# Shaping a helical minibinder against a universal stress protein

The target is a universal stress protein family protein from Pseudomonadota: MYFKNLLVAVDGSDHAMKALELAVQLEDKFDSNLHILSVYRHYGMFESSHSLVRPRQELAGPDEALRQIAQEIVDMAAKRAEELGATGIKKVVKRGKAARTILEYSKDKGIDCIVMGKRGIGDGGGGLLGSTSNRVATLAHCTCITVK

The starting design is a minibinder of 81 residues: SKELYEAFEKVARTIQRVAIYTVKQLKKEKDPEDIAEYLDLLRGLIKLYETLPRQFGAPITKKMKQAKKDYKKFKKEAENQ

Co-folded model of the target and the binder:
Amino acid sequence: MYFKNLLVAVDGSDHAMKALELAVQLEDKFDSNLHILSVYRHYGMFESSHSLVRPRQELAGPDEALRQIAQEIVDMAAKRAEELGATGIKKVVKRGKAARTILEYSKDKGIDCIVMGKRGIGDGGGGLLGSTSNRVATLAHCTCITVK
Amino acid sequence: SKELYEAFEKVARTIQRVAIYTVKQLKKEKDPEDIAEYLDLLRGLIKLYETLPRQFGAPITKKMKQAKKDYKKFKKEAENQ
């Protein structure tokens, strides 16, 4: 069975949302399990600082705020996927470096196709592929589709 | 759809709140390593806010325009150290 376990990596960019739309079409055609993953970065200054003042009334810690952004991006992507007819969506938020986390999750969960945008939010370079998508496409043990 | 628009607005509001918090931390932070990390975070938040799909989002807010100005200011100050 082709494309049994699909992963789409999302970061809120237009390219990621186009990748999501393709992933839904593949899910429909192959009756796939669709995983929607967002990765947020850990920042060392949140560990060594007492910036978590009054956690009940202010931001629940800067690290938790980043996790919340990633969760909200995945929730938004899942809503879009459902509007397009997807079912059986698994929403996933992970902390780490984007490419490494995508590759590790894919291996751990038996992902047989990774779908991602050509460029992402954190891409500072002007190449044809963003740094995350290029690294994932180079190192993935499964099919990787980059969507323009 | 109204639900997708509301989800987009929620993402935008959370990004704005974290960006404002990050600027506040930059104003009082003295450790060069922490300053560099806050600058990287603020840069990423501004970029994320600017690239959210326009068909579901509001225009760039005055607060985010100010955060971008503050980012440029603090980045230049850090480079001069």

## The site

The binder approaches with two helices. Helix 1 lies along a target helix that presents the nonpolar I69, I73 and M76 among charged residues such as E72, R80 and E83. Helix 2 meets the target's R41, Y43, M45 and F46 and, farther along, its loop residue I121.

All structures and effects described here come from a model, and none has been checked by experiment. Each round applies substitutions to the baseline, the best design so far, and compares the result with it.

## Helix 1 and its neighbors

Round 1 tests Y21W + D40I. The binder's Y21 rests on target P62, while its D40 forms a salt bridge with target R41 and a hydrogen bond to target Y43. Predicted affinity falls. W21 adds a contact with target F46, but I40 has no lasting partner, and binder E37 loses a backbone hydrogen bond to target M45. The lost polar contacts may outweigh the added packing.

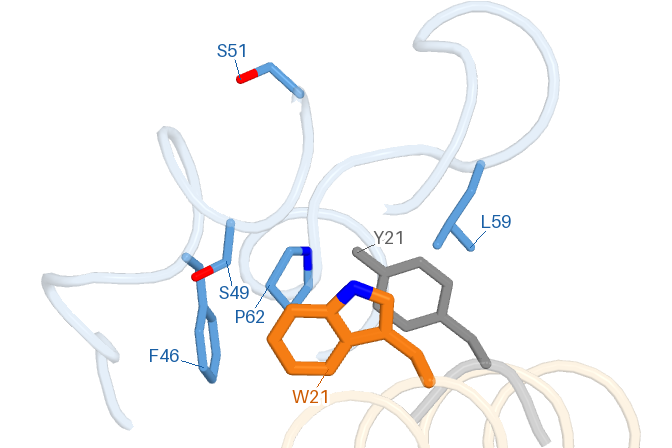
Y21W near target F46 and P62, with the old side chain in gray, the new one in orange and target residues in blue. Only one of the repeated predictions is pictured each time, with dashes for its possible hydrogen bonds; some don't hold up in repeat predictions, and the text doesn't count them.

Round 2 makes A7L + V11L, where the binder's A7 touches target M76 and its V11 touches target E72 and I73. The predicted effect is strongly positive, and this design becomes the baseline. L7 spans target D75, M76 and K79, while L11 extends its reach to target I69 and M76. The longer side chains probably cover nonpolar surface that alanine and valine leave exposed.

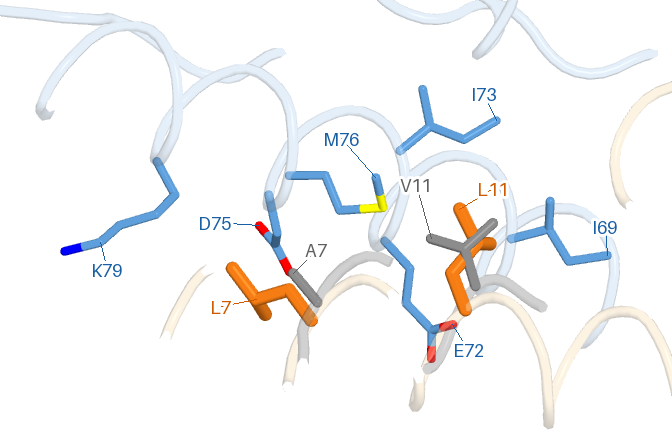
A7L and V11L beside target I69, E72, I73, D75, M76 and K79.

In round 3, L11N + F56Y replaces the leucine lying on target I69, E72, I73 and M76, along with a binder phenylalanine that has no regular target contact. The variant is much less likely to bind, by the model, which finds no reliable placement for it. A polar amide would be a poor match for this greasy patch, although F56Y may also contribute.

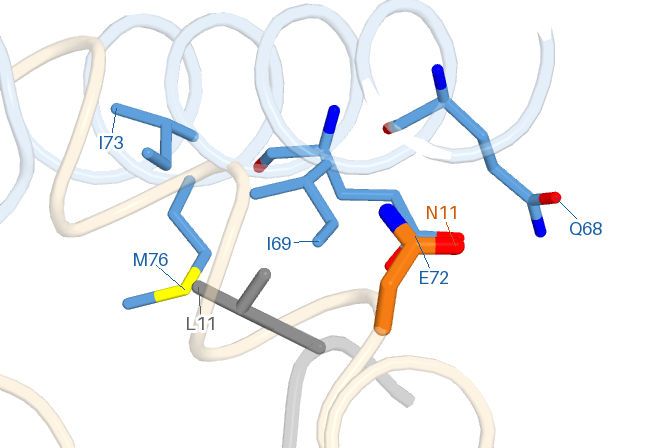
L11N near target I69, I73 and M76, with the variant laid onto the earlier design's pose.

Round 4 combines L11V + Y21L + Y38V, changing binder residues that meet the target's I69 to M76 patch, P62 and M45, respectively. Computed binding goes down sharply. V11 no longer reaches target I69 or M76, L21 loses steady contact, and V38 touches target F46 instead of M45. All three side chains are smaller, so reduced packing is a plausible cause.

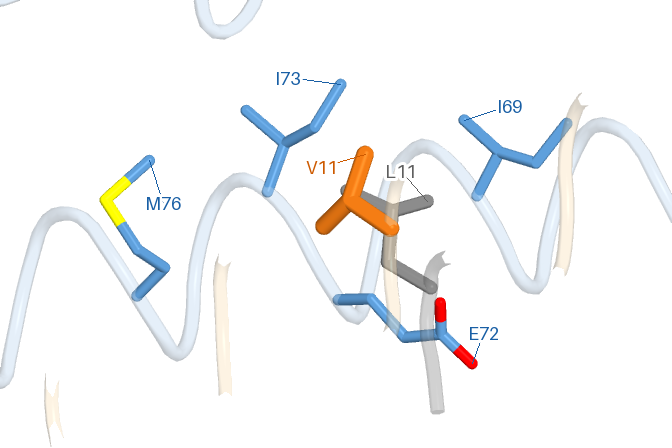
L11V facing target I69, E72, I73 and M76.

Round 5 introduces L11F + I15V at two binder positions that share contact with target I69. The design is predicted to bind far worse. No dependable pose emerges, so there are no new contacts to inspect. One possibility is that a rigid aromatic ring cannot fit where leucine does.

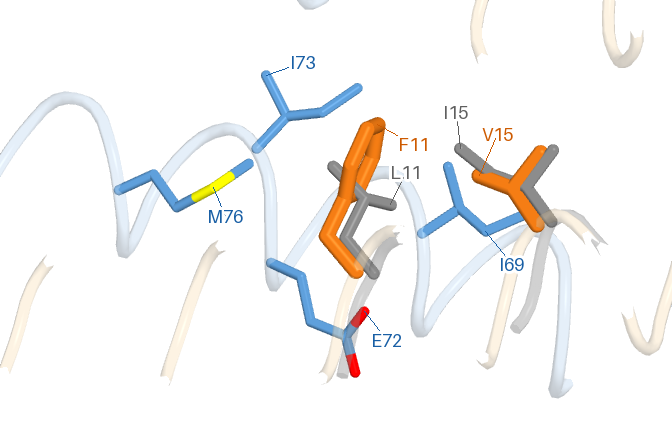
L11F and I15V with target I69, E72, I73 and M76.

## The margins of the helical contact

Round 6 tries E3V + T14Y + L52I. The binder's E3 pairs with target K79, its T14 lies against target Q68 and I69 and hydrogen-bonds to E72, and its L52 has no stable partner. Predicted affinity falls steeply. The binder adopts a different pose, with V3 on target E72, Y14 on target L59 through P62, and I52 still unengaged. Tyrosine may be too bulky for the original arrangement, which also loses its salt bridge at position 3.

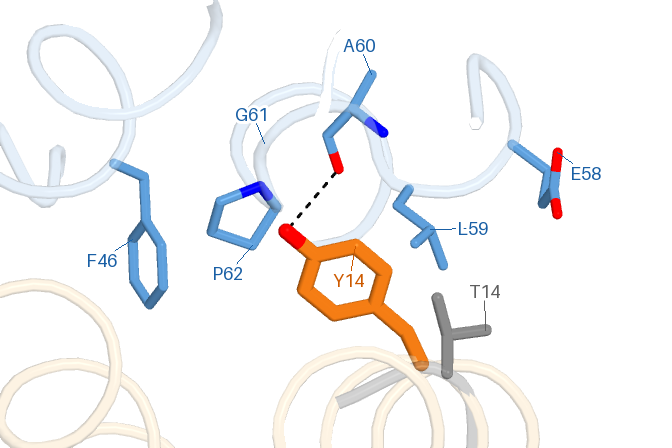
T14Y near target L59, A60, G61 and P62, with the old binder laid onto the new pose.

Round 7 applies L7S + E37R. The binder's L7 covers target D75, M76 and K79, and its E37 accepts hydrogen bonds from the backbone of target G44 and M45. The predicted effect is strongly negative. S7 only grazes target K79, and R37 stays against target Y43 and M45 without the hydrogen bonds. Both changes could matter, since serine offers little nonpolar surface and arginine's side chain cannot accept bonds from backbone NH groups.

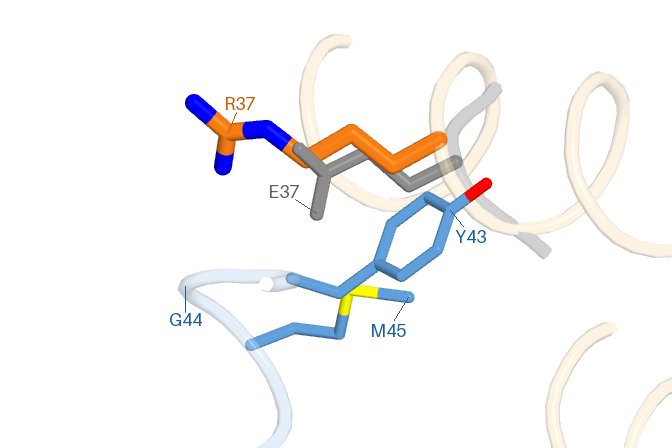
E37R beside target Y43, G44 and M45.

Round 8 brings together I15V + Y21W + Q81N. The binder's I15 touches target I69, its Y21 touches target P62, and its Q81 makes no consistent contact. Computed binding goes up, and all three substitutions enter the baseline. V15 keeps its partner, N81 remains free, and W21 bridges target F46 and P62, while binder T51 gains a hydrogen bond to target D14. The broader ring is a plausible contributor, though it is not tested alone. In hindsight, this result points to D40I in round 1 and L11F in round 5 as the likelier liabilities.

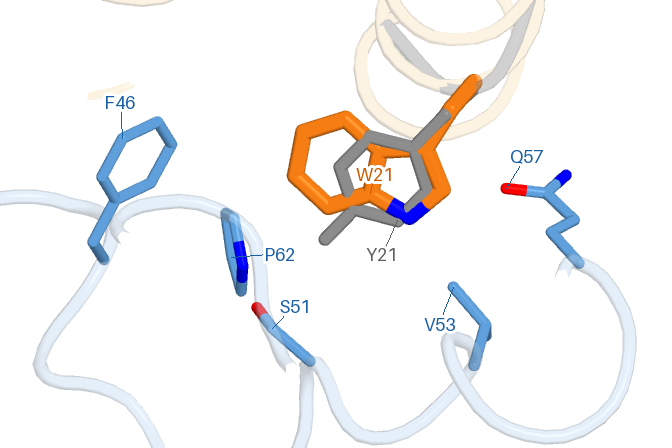
Y21W near target F46 and P62.

Round 9 examines L4E + T14N. The binder's L4 lies among target M76, K79, R80 and E83, and its T14 hydrogen-bonds to target E72. By the model, the variant is far less likely to bind. The pose shifts, and although N14 hydrogen-bonds to target Q68 and E72, E4 sits close to the like charge of target E83. Binder S1 also loses its bond to that glutamate. Repulsion and lost packing probably loosen this end of the helix.

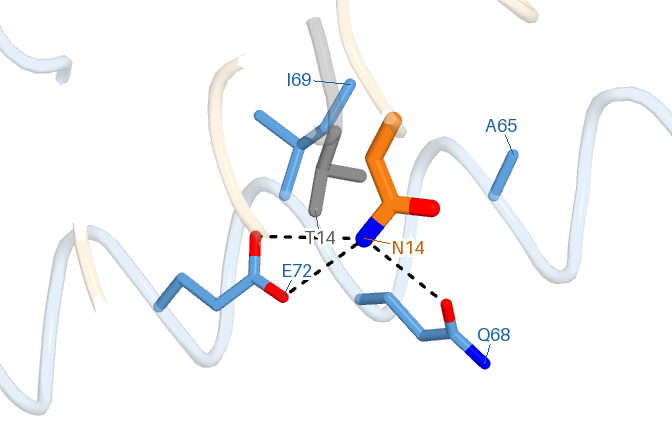
T14N among target A65, Q68, I69 and E72.

## Helix 2 and the target's loops

Round 10 makes E29Q + R54Q. The binder's E29 is in a loop with no sustained target contact, whereas its R54 forms a salt bridge with target D14. Predicted affinity is essentially unchanged, so the baseline stands. Neither glutamine engages the target, and binder T51 and Q55 lose their hydrogen bonds to D14. These polar contacts seem to add little, perhaps because water competes for them.

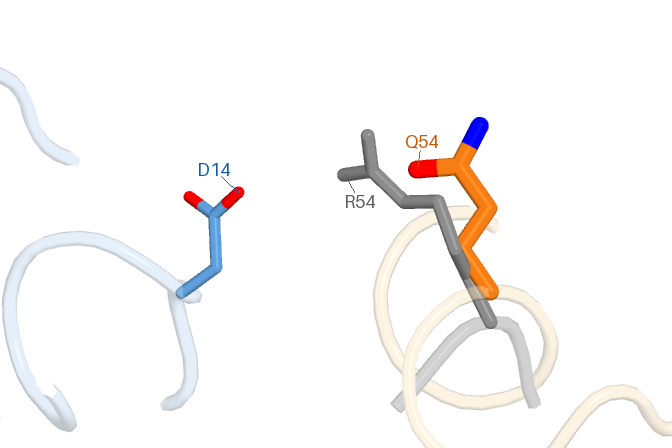
R54Q and target D14.

In round 11, D40T + L45V alters the binder aspartate bonded to target R41 and Y43 and a leucine that just brushes target I69. The design is predicted to bind worse. V45 retains the faint contact, but T40 merely rests on Y43 without either polar bond, and binder T51 loses its bond to target D14. Together with round 1, this suggests that position 40 benefits from a carboxylate.

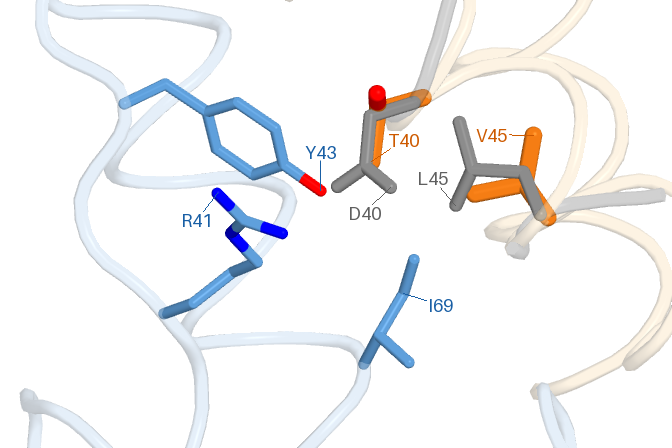
D40T and L45V with target R41, Y43 and I69.

Round 12 tests D34N + P53T. The binder's D34 lies against target M45, and its P53 has no persistent partner. Predicted affinity rises, making this the new baseline. N34 still touches M45, T53 stays unengaged, and binder T51 loses its hydrogen bond to target D14, so the contacts do not explain the gain. Removing a charge beside methionine or a proline from a helix might help.

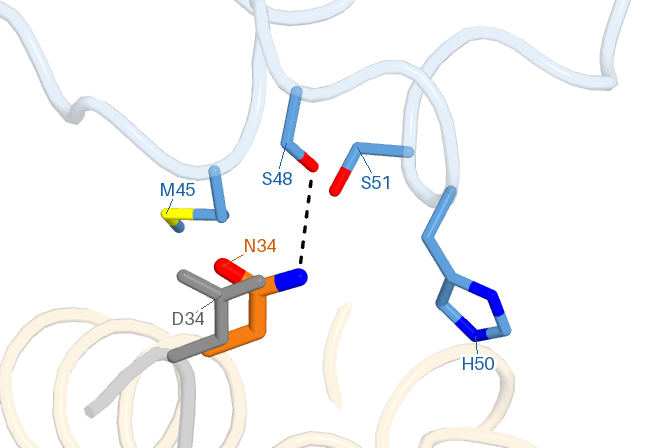
D34N near target M45, S48, H50 and S51.

Round 13 combines E3A + R54N + Q55R. The binder's E3 and R54 form salt bridges with target K79 and D14, respectively, and its Q55 hydrogen-bonds to target D14 and the G12 backbone. Computed binding holds about level, and the substitutions are not kept. A3 and N54 give up the bridges, while R55 makes its own with D14 and bonds to the backbone of target G12 and S13. Gains may offset losses, or these contacts may all be minor.

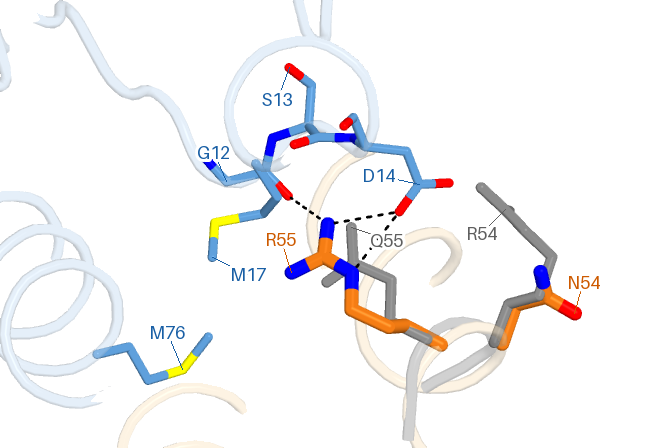
Q55R and R54N near target G12, S13 and D14.

Round 14 introduces E37K + L48V + F56Y. In this baseline, binder E37 pairs with target R41 as well as the G44 and M45 backbone, binder L48 touches target G12 and I121, and binder F56 touches target M76. The predicted effect is negative. K37 loses the salt bridge and hydrogen bonds, V48 keeps only I121, and Y56 remains on M76. As in round 7, a positive charge at position 37 appears ill suited to this site, though the shorter valine may share the blame.

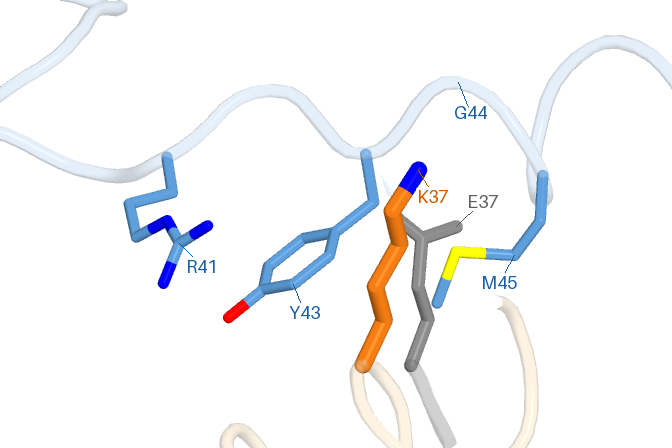
E37K beside target R41, Y43, G44 and M45.

Round 15 applies E29R + K47R to the binder's unengaged loop glutamate and a lysine resting on target I121. Predicted affinity hardly moves, and the baseline is retained. R29 finds no partner, while R47 adds hydrogen bonds to the backbone of target I121 and D123. Bonds to a presumably flexible, glycine-rich loop may be worth little.

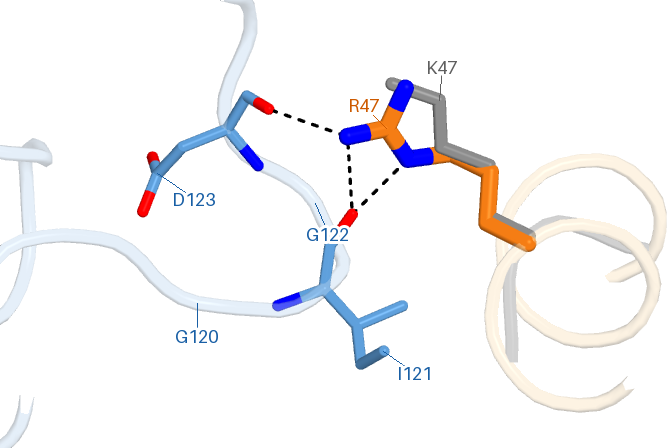
K47R along target G120, I121, G122 and D123.

## The M76 patch and the periphery

Round 16 tries L7F + L11K, replacing the binder leucines that meet over target M76. Computed binding drops sharply. F7 keeps target D75 and M76 but loses K79, and K11 touches only target E72. Binder L4 also loses contact with M76. Lysine's charge probably keeps it off the nonpolar patch, despite the length of its side chain.

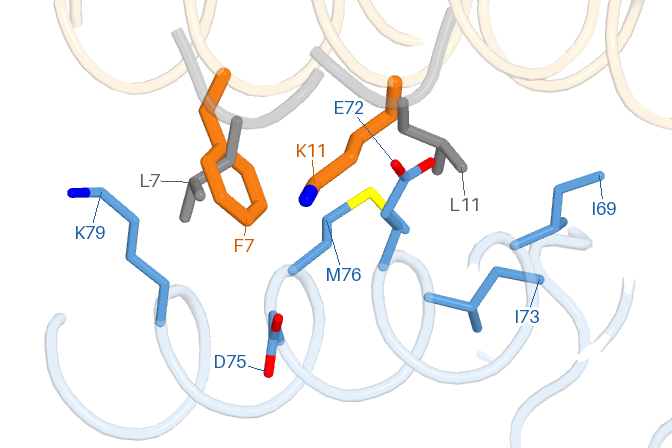
L7F and L11K with target I69, E72, I73, D75, M76 and K79.

Round 17 makes E29L + R43Q, where the binder's E29 has no regular contact and its R43 only skims target G122. The variant is about as likely to bind, by the model, and is not adopted. Neither new residue engages the target steadily, consistent with both positions lying outside the main interface.

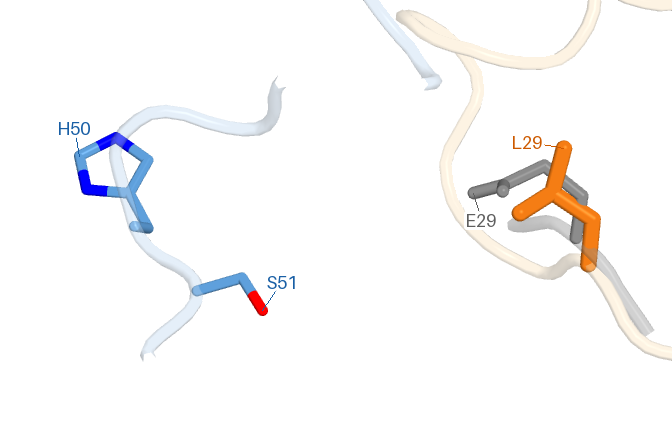
E29L with target H50 and S51.

## What the target wants from a binder

The best design is the baseline from round 12. It carries A7L + V11L + I15V + Y21W + D34N + P53T + Q81N, has a confidently modelled interface and is predicted to bind far better than the start.

Its sequence is: SKELYELFEKLARTVQRVAIWTVKQLKKEKDPENIAEYLDLLRGLIKLYETLTRQFGAPITKKMKQAKKDYKKFKKEAENN

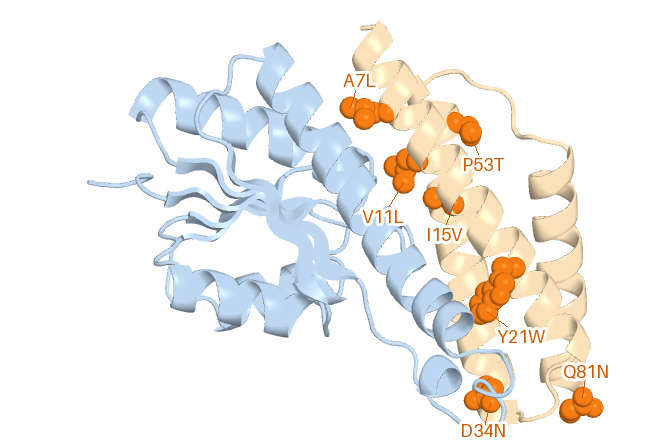
The whole final complex, with the target in pale blue, the binder in pale orange and side chains that differ from the start as orange spheres.

Above all, the predictions favor leucines at binder positions 7 and 11, covering the target surface from I69 to K79. Every variant that replaces L11, whether with a smaller, aromatic, polar or charged residue, fares much worse in the model, although each carries other substitutions too. Binder L4 extends this nonpolar strip, a compact threonine suits position 14, valine suffices at 15, and tryptophan at 21 reaches both target F46 and P62.

On helix 2, the predictions favor acidic side chains at binder positions 37 and 40, facing target R41, Y43 and the G44 and M45 backbone. Binder Y38 and L41 pack around target M45, and binder L48 meets target I121. Position 29 tolerates varied residues, and polar contacts from positions 47, 54 and 55 make little apparent difference.

The changes the model suggests avoiding are polar or undersized residues over the target's M76 patch, an acid at binder position 4 near target E83, a bulky ring at 14, a positive charge at 37 and loss of the carboxylate at 40.